The target is adenosylcobinamide kinase from Eubacteriales.

Target sequence: MLIFISGGVRSGKSALGEKLAAALAKERRKIYLATARDEDKEMAERICLHRRQRADKGFISVDRSVNITGDIPFFQPEDTVLLDCLGILLANELFCADRNPRQPAVVGKRILKEIISLNRRVSNLIIVSNELFSDGIEYDRPVEDYIRTLARLHREIVLHGDIAIECVYTGYQCHKGKTRLEACWSGPNPLN

Starting minibinder sequence: MPSEENRQFTRLLSKAAAYMKRQGRSFAFGLRVAMHLMETGIYEAKGGRITDADLERTARLLA

Computed backbone of the complex, before any changes:
Amino acid sequence: MLIFISGGVRSGKSALGEKLAAALAKERRKIYLATARDEDKEMAERICLHRRQRADKGFISVDRSVNITGDIPFFQPEDTVLLDCLGILLANELFCADRNPRQPAVVGKRILKEIISLNRRVSNLIIVSNELFSDGIEYDRPVEDYIRTLARLHREIVLHGDIAIECVYTGYQCHKGKTRLEACWSGPNPLN
Amino acid sequence: MPSEENRQFTRLLSKAAAYMKRQGRSFAFGLRVAMHLMETGIYEAKGGRITDADLERTARLLA
């Protein structure tokens, strides 16, 4: 399945993503697809700490700041993959310090193609992303490119996906695939 | 409401990204700084008044 989770920064979207990954993976591999870039030596140490913390929760970490299908042979058909967060991946892909800025629409389409490709490779892909809201204010070009590209990417992932969840304040709303989402939480029937 | 918080985050992102550009840091790092400020409640505690000093302090914590 392809599952999309969106919400504000403090909405609990990451925790929901981890819980869904555990429920779907069961005894199979849970893979955390980490998108943070190594900005310097101290960032590398923090990335190492986060890998340990995720391993304690049963996740296998894969570090991919760009090009999320670069390790296709690593992924197995029964894997459950948690990508947290799409917003960071897009920022990396649009604004890599070592590369000239790419055309935003081309980058967005390529990321979508990679997500679909990865989802065909594995049993479950869970995408966690930030909600952004344009308030009618014109921002500088990089921010505008980021907002528009992310918004389009969100719509496209929801169109291709099975489940779409919006994390709000103290809960969540399921906008697509509610019956499928409810089945993810269903364990063996305890009343039999 | 979620839309007000999302609007606040977008404005904070714009400010953090502009600051990080002046410091020679990446847009993605500015995004992480903005996320941290809201995730930890610092943004709310300061009434949304985030200064360049607040951004720099957060950048050093995340570096």

All structures and binding outcomes described here were computed, and none was measured in an experiment.

The first mutant made two replacements in the binder's second helix, L to D at position 31 and E to D at position 39. L31 had rested against the target's I88, and the binder's E39 against the target's V9. Predicted affinity decreased sharply, and the mutant could not be placed reliably on the target. Putting a charge against hydrophobic I88 may have been costly, but the shorter side chain at 39 could also have contributed. The starting design remained the template.

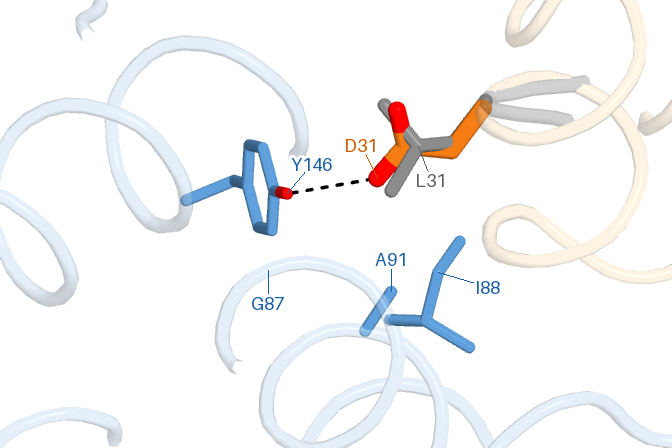
L to D at position 31 near the target's G87, I88, A91 and Y146, with the old side chain gray, the new one orange and target residues blue. Here and below, any dashes link polar atoms that lie close in one sampled model; only those that persist from model to model count as bonds in the text.

The next mutant changed only that neighbor of the target's V9, with E to Q at position 39. It came out behind in the prediction, its placement uncertain, and was dropped. Glutamine keeps the length but removes the charge, so attraction to the target's nearby R10 may have mattered, although the contact with V9 does not explain the result.

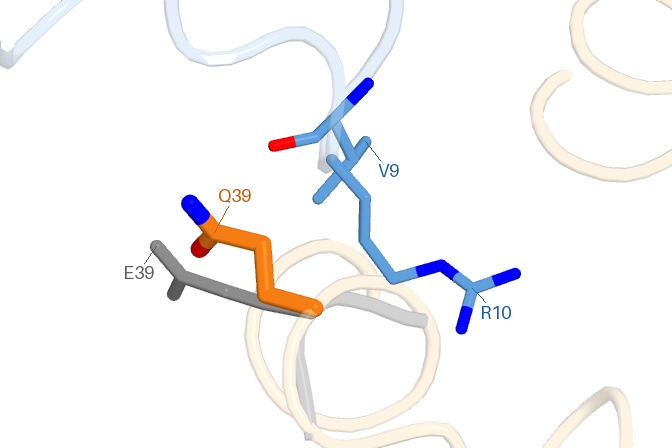
E to Q at position 39, laid onto the earlier design's pose, with the target's V9 and R10.

T to I at position 10, in the first helix, was paired with H to Y at position 36, in the second. T10 had hydrogen-bonded to the backbone of the target's F133 and touched Y139 and I147, while H36 had no lasting contact. The mutant was predicted to bind better and became the template. I10 lay against the target's L132, D135, Y139 and I147, the binder's N6 took over hydrogen bonding to the F133 backbone, and Y36 stayed clear of the target. Fuller hydrophobic packing was a plausible reason, though this mutant could not separate the two replacements.

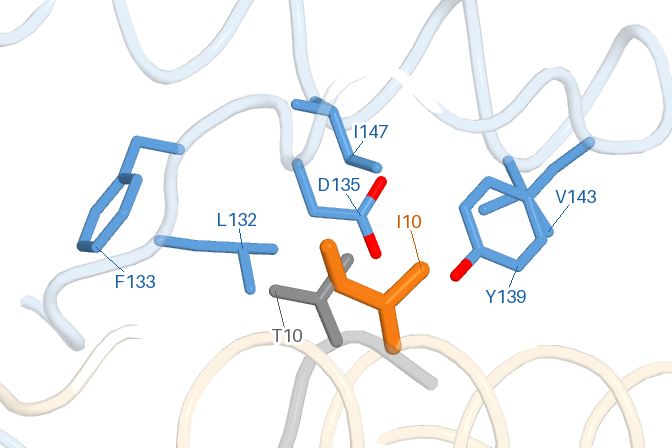
T to I at position 10, with the target's L132, F133, D135, Y139, V143 and I147.

N to D at position 6 altered the first-helix residue that now touched the target's F133 and bonded to its backbone. Predicted affinity decreased steeply, no dependable binding arrangement emerged, and N6 was kept. Aspartate cannot donate a hydrogen bond as asparagine's amide can, and its charge was probably unwelcome near the target's acidic E131 and D135.

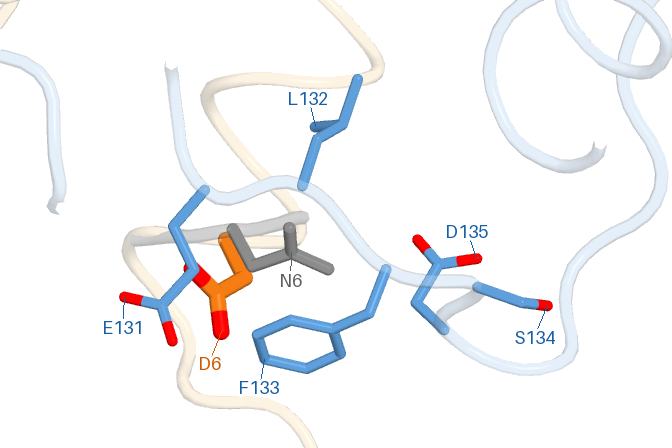
N to D at position 6, laid onto the earlier design's pose, with target residues E131 through D135.

I to T at position 10 removed the isoleucine lying against the target's L132, D135, Y139 and I147, while leaving Y36 in place. This mutant was predicted to bind worse, so I10 stayed. Threonine recovered its bond to the F133 backbone but did not reach L132 or D135, and the binder's N6 lost its own bond to F133. The comparison isolated the value of isoleucine, which likely suited this largely hydrophobic patch better than a small polar residue.

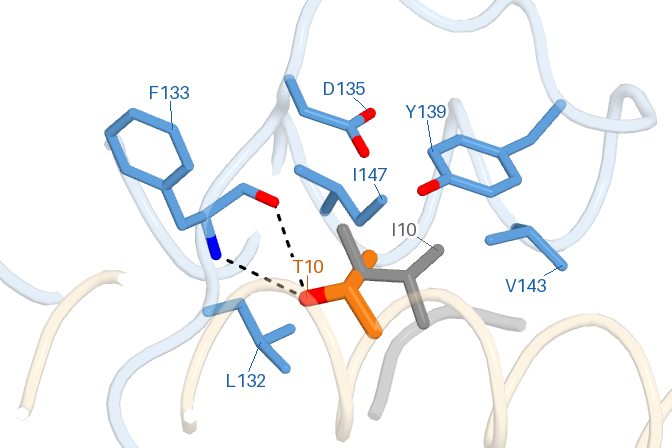
I to T at position 10, with the target's L132, F133, D135, Y139, V143 and I147.

F to L at position 9 changed a first-helix residue that sat against the target's V9 and L132. The mutant came out behind in the prediction and was set aside. Leucine touched the same residues, but the binder's I10 lost contact with the target's D135, and its R11 with Y139. The broad aromatic ring may have seated the helix more snugly.

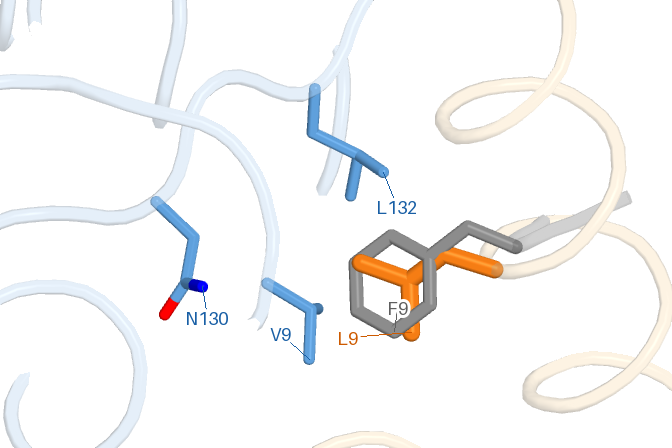
F to L at position 9, with the target's V9, N130 and L132.

Another mutant combined M to W at position 1, on the binder's N-terminal loop, with F to W at position 29, in the second helix. M1 had touched the target's E131, and F29 had only grazed the target's E39. Predicted affinity decreased, leaving the template unchanged. Neither tryptophan found a stable contact, and the binder's L61 lost a backbone hydrogen bond to the target's R46. The added bulk apparently bought no packing, though either replacement could have caused the decline.

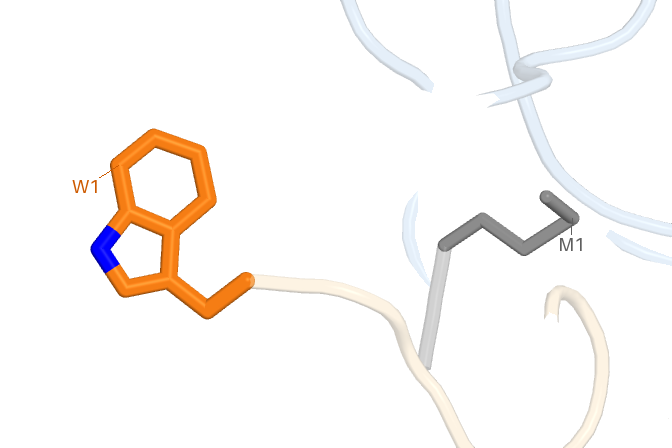
M to W at position 1, with the old binder laid onto the new pose and no target residue close enough to draw.

N to E at position 6 again replaced the asparagine bonded to the target's F133 backbone. The mutant was predicted to bind far worse, could not be positioned with certainty, and was discarded. The longer acid probably shared aspartate's problems: no side-chain hydrogen to donate, and a negative charge among acidic neighbors.

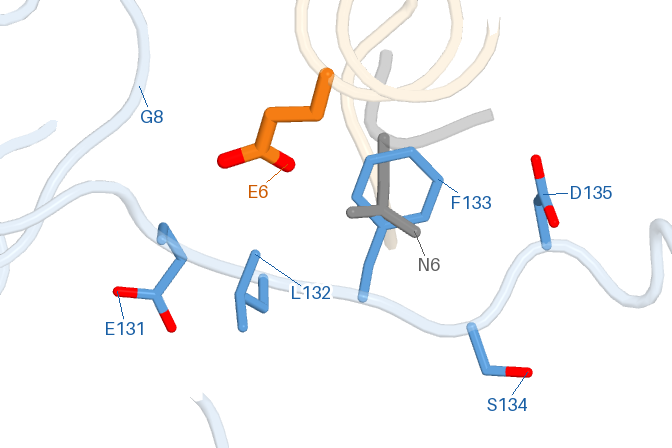
N to E at position 6, with the target's G8 and E131 through D135.

L to R at position 13, in the first helix, came with A to L at position 63, at the C-terminus. L13 had leaned on the target's Y146, while A63 had brushed D40, M43 and R46. The pair came out behind in the prediction and was not kept. The binder sat differently, with R13 touching the target's Y139 and V143 and forming a salt bridge to D140, and L63 meeting A97. The new contacts seemingly did not make up for the old arrangement, but neither replacement could be singled out.

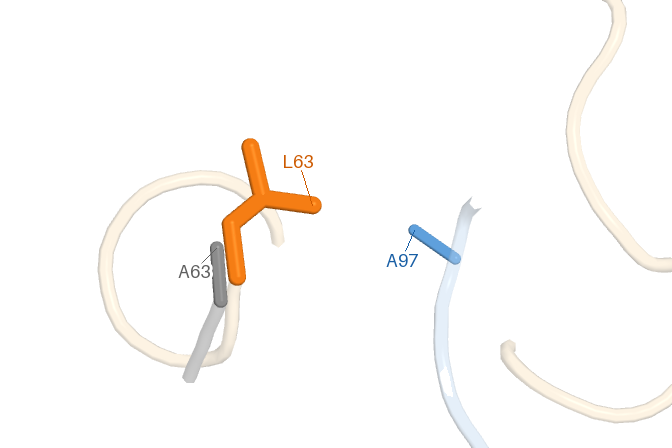
A to L at position 63, with the old binder laid onto the new pose and the target's A97 drawn.

R to E at position 32 reversed the charge of a second-helix residue that touched the target's A36 and I88. Predicted affinity increased, and this mutant became the template. E32 kept the I88 contact and formed a salt bridge with the target's R46, although the binder's L61 lost its backbone bond to that arginine. With the target's R37 also nearby, an acid probably complemented the surface where arginine had faced like charges.

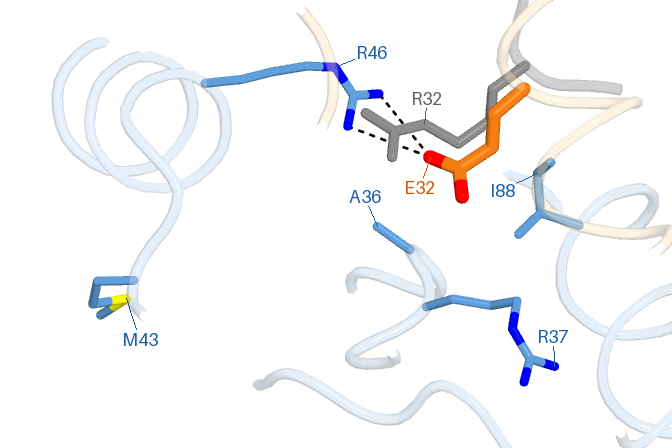
R to E at position 32, with the target's A36, R37, M43, R46 and I88.

R to H at position 7 shortened a first-helix side chain that only skimmed the target's D135, I137 and Y139. The mutant came out ahead in the prediction and was carried forward. H7 settled against D135 and hydrogen-bonded to it. The compact ring likely held a polar group at the right distance more readily than the long, flexible arginine.

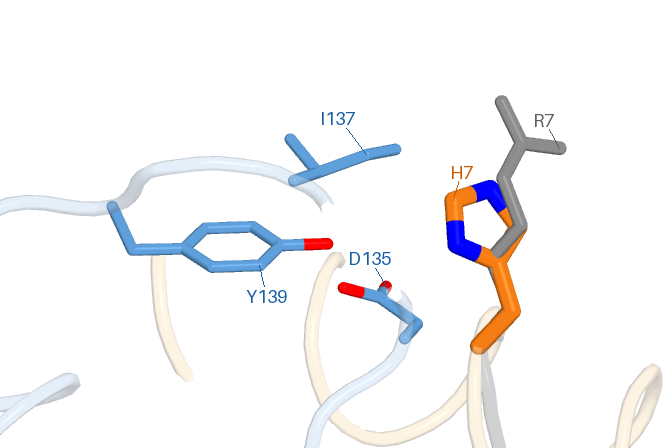
R to H at position 7, with the target's D135, I137 and Y139.

M to L at position 1 changed the N-terminal residue, which had no persistent target contact in this template. The mutant was predicted to bind better and took over as the template. L1 nestled against the target's E131 and F133 and made a backbone hydrogen bond to E166. Elsewhere, the target's R37 gained a salt bridge with the binder's E32, a contact with F29 and a backbone bond with L62, while the binder's A28 and M35 lost contacts. A compact, branched side chain may have anchored the terminus in a way that neither methionine nor tryptophan had.

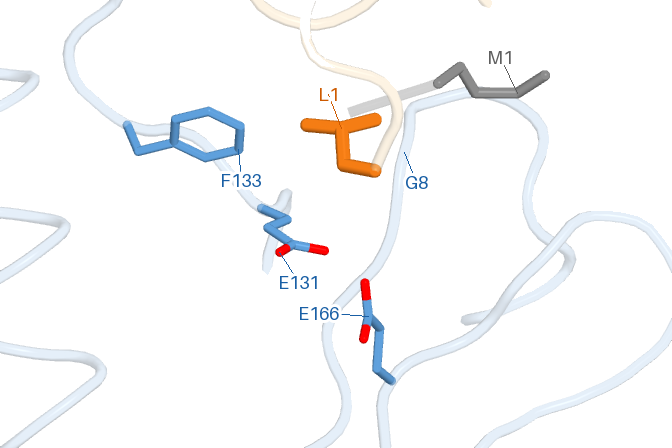
M to L at position 1, with the old binder laid onto the new pose and the target's G8, E131, F133 and E166 drawn.

N to W at position 6 was combined with F to W at position 9. N6 had bonded to the target's F133 backbone, and F9 had covered V9 and L132. Predicted affinity decreased greatly, with no trustworthy placement of the binder, so both original residues stayed. Either large ring may have crowded the first helix against the target.

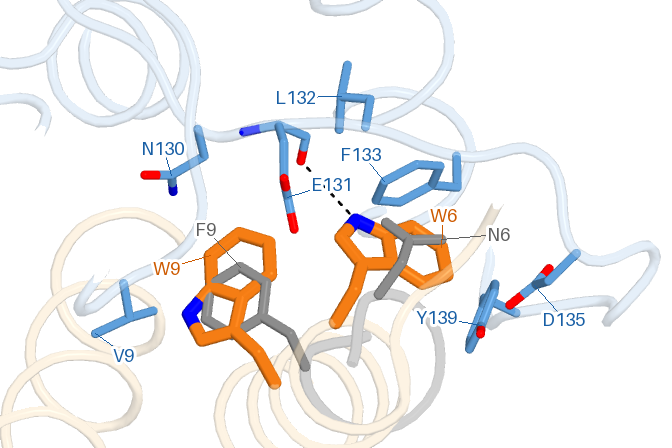
N to W at position 6 and F to W at position 9, with the target's V9, N130, E131, L132, F133, D135 and Y139.

H to M at position 7 accompanied F to L at position 9. H7 had hydrogen-bonded to the target's D135, and F9 had lain against V9 and L132. This mutant came out far behind in the prediction and was dropped. M7 touched D135 without the hydrogen bond, L9 reached only L132, and the binder's L1 lost its hold on the target. Leucine at 9 had already been unfavorable in an earlier template, and losing the polar contact at 7 may have added to the cost.

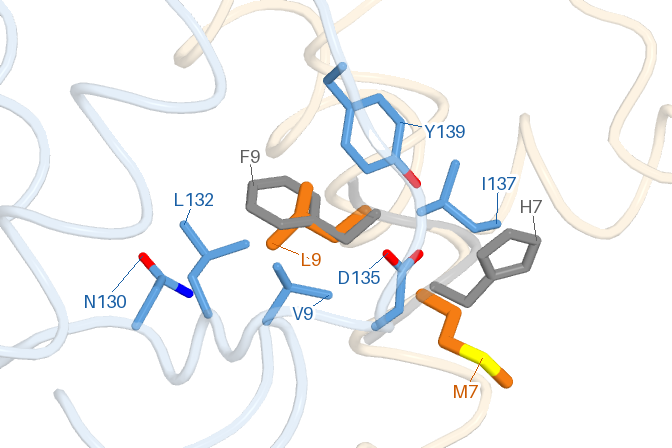
F to L at position 9 and H to M at position 7, with the target's V9, N130, L132, D135, I137 and Y139.

F to I at position 27 replaced a second-helix ring surrounded by the target's A91, F95, P142, V143 and Y146. The mutant was predicted to bind much worse, and F27 was retained. Isoleucine reached only F95 and P142, the binder shifted, and its L1 came away from the target. This hydrophobic pocket probably needed the size and flat shape of an aromatic ring.

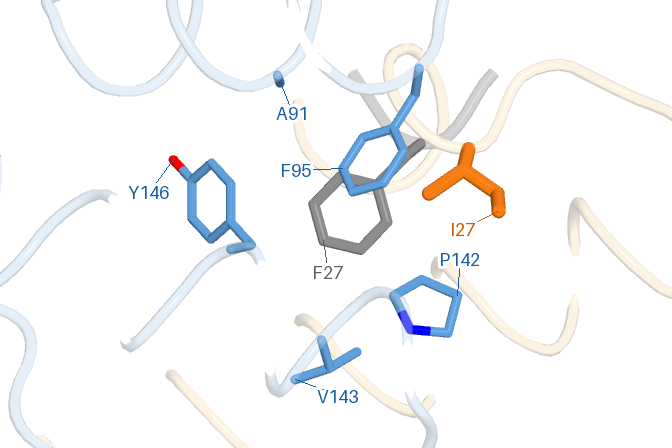
F to I at position 27, with the target's A91, F95, P142, V143 and Y146.

E to L at position 5, in the first helix, was made together with E to S at position 32. E5 had only glanced the target's G8 and V9, whereas E32 had formed salt bridges with R37 and R46. Predicted affinity decreased by a wide margin, and the template stood. L5 found no regular partner, S32 hardly reached the target's I88, and the binder's L1 lost its contacts, although its E39 gained bonds to the target's R10 backbone and K13. Losing the salt bridges at 32 was a likely cause, but the two replacements were not tested separately.

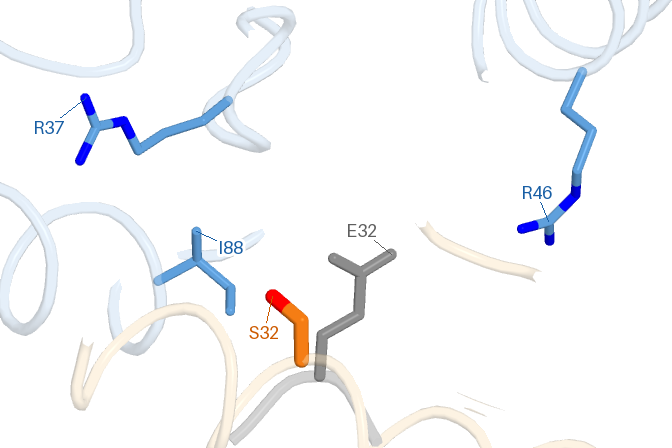
E to S at position 32, with the target's R37, R46 and I88.

S to W at position 14 enlarged a first-helix residue that sat against the target's Y139. The mutant came out far behind in the prediction and was not adopted. W14 touched the target's D140 and V143 instead, suggesting that the space beside Y139 was too tight for so large a ring.

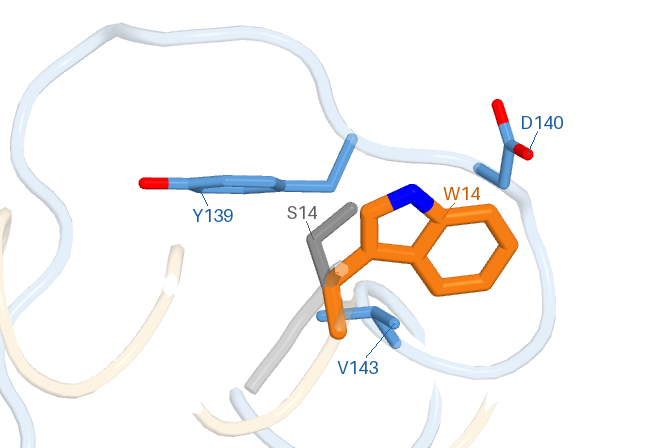
S to W at position 14, with the target's Y139, D140 and V143.

The best design was the template carrying L1, H7, I10, E32 and Y36. It was predicted to bind far better than the starting design, with a confidently modelled interface.

Final sequence: LPSEENHQFIRLLSKAAAYMKRQGRSFAFGLEVAMYLMETGIYEAKGGRITDADLERTARLLA

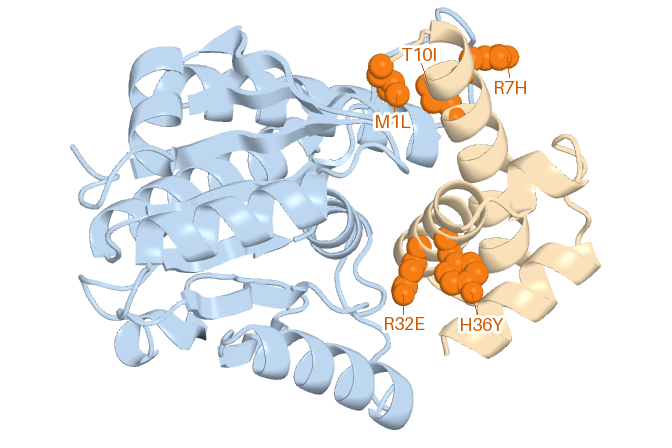
The whole final complex, with the target pale blue, the binder pale orange and side chains that differ from the start shown as orange spheres.

For this target, the predictions favored a well-fitted hydrophobic core. On the binder, that meant aromatic F27 in the pocket around the target's F95 and Y146, F9 against V9 and L132, I10 against L132, Y139 and I147, and leucine at the N-terminus beside F133. The binder's L13 and L31 also lay in this core, though each was only changed as part of a pair. Polar positions were best matched to their surroundings: neutral N6 at the target's F133 backbone, H7 at D135, acidic E32 facing R37 and R46, and glutamate rather than glutamine at binder position 39. Y36 was carried along with no demonstrated role. The predictions argued against acids at position 6, smaller aliphatic side chains at 9 or 27, threonine at 10, arginine at 32 and a bulky ring at 14.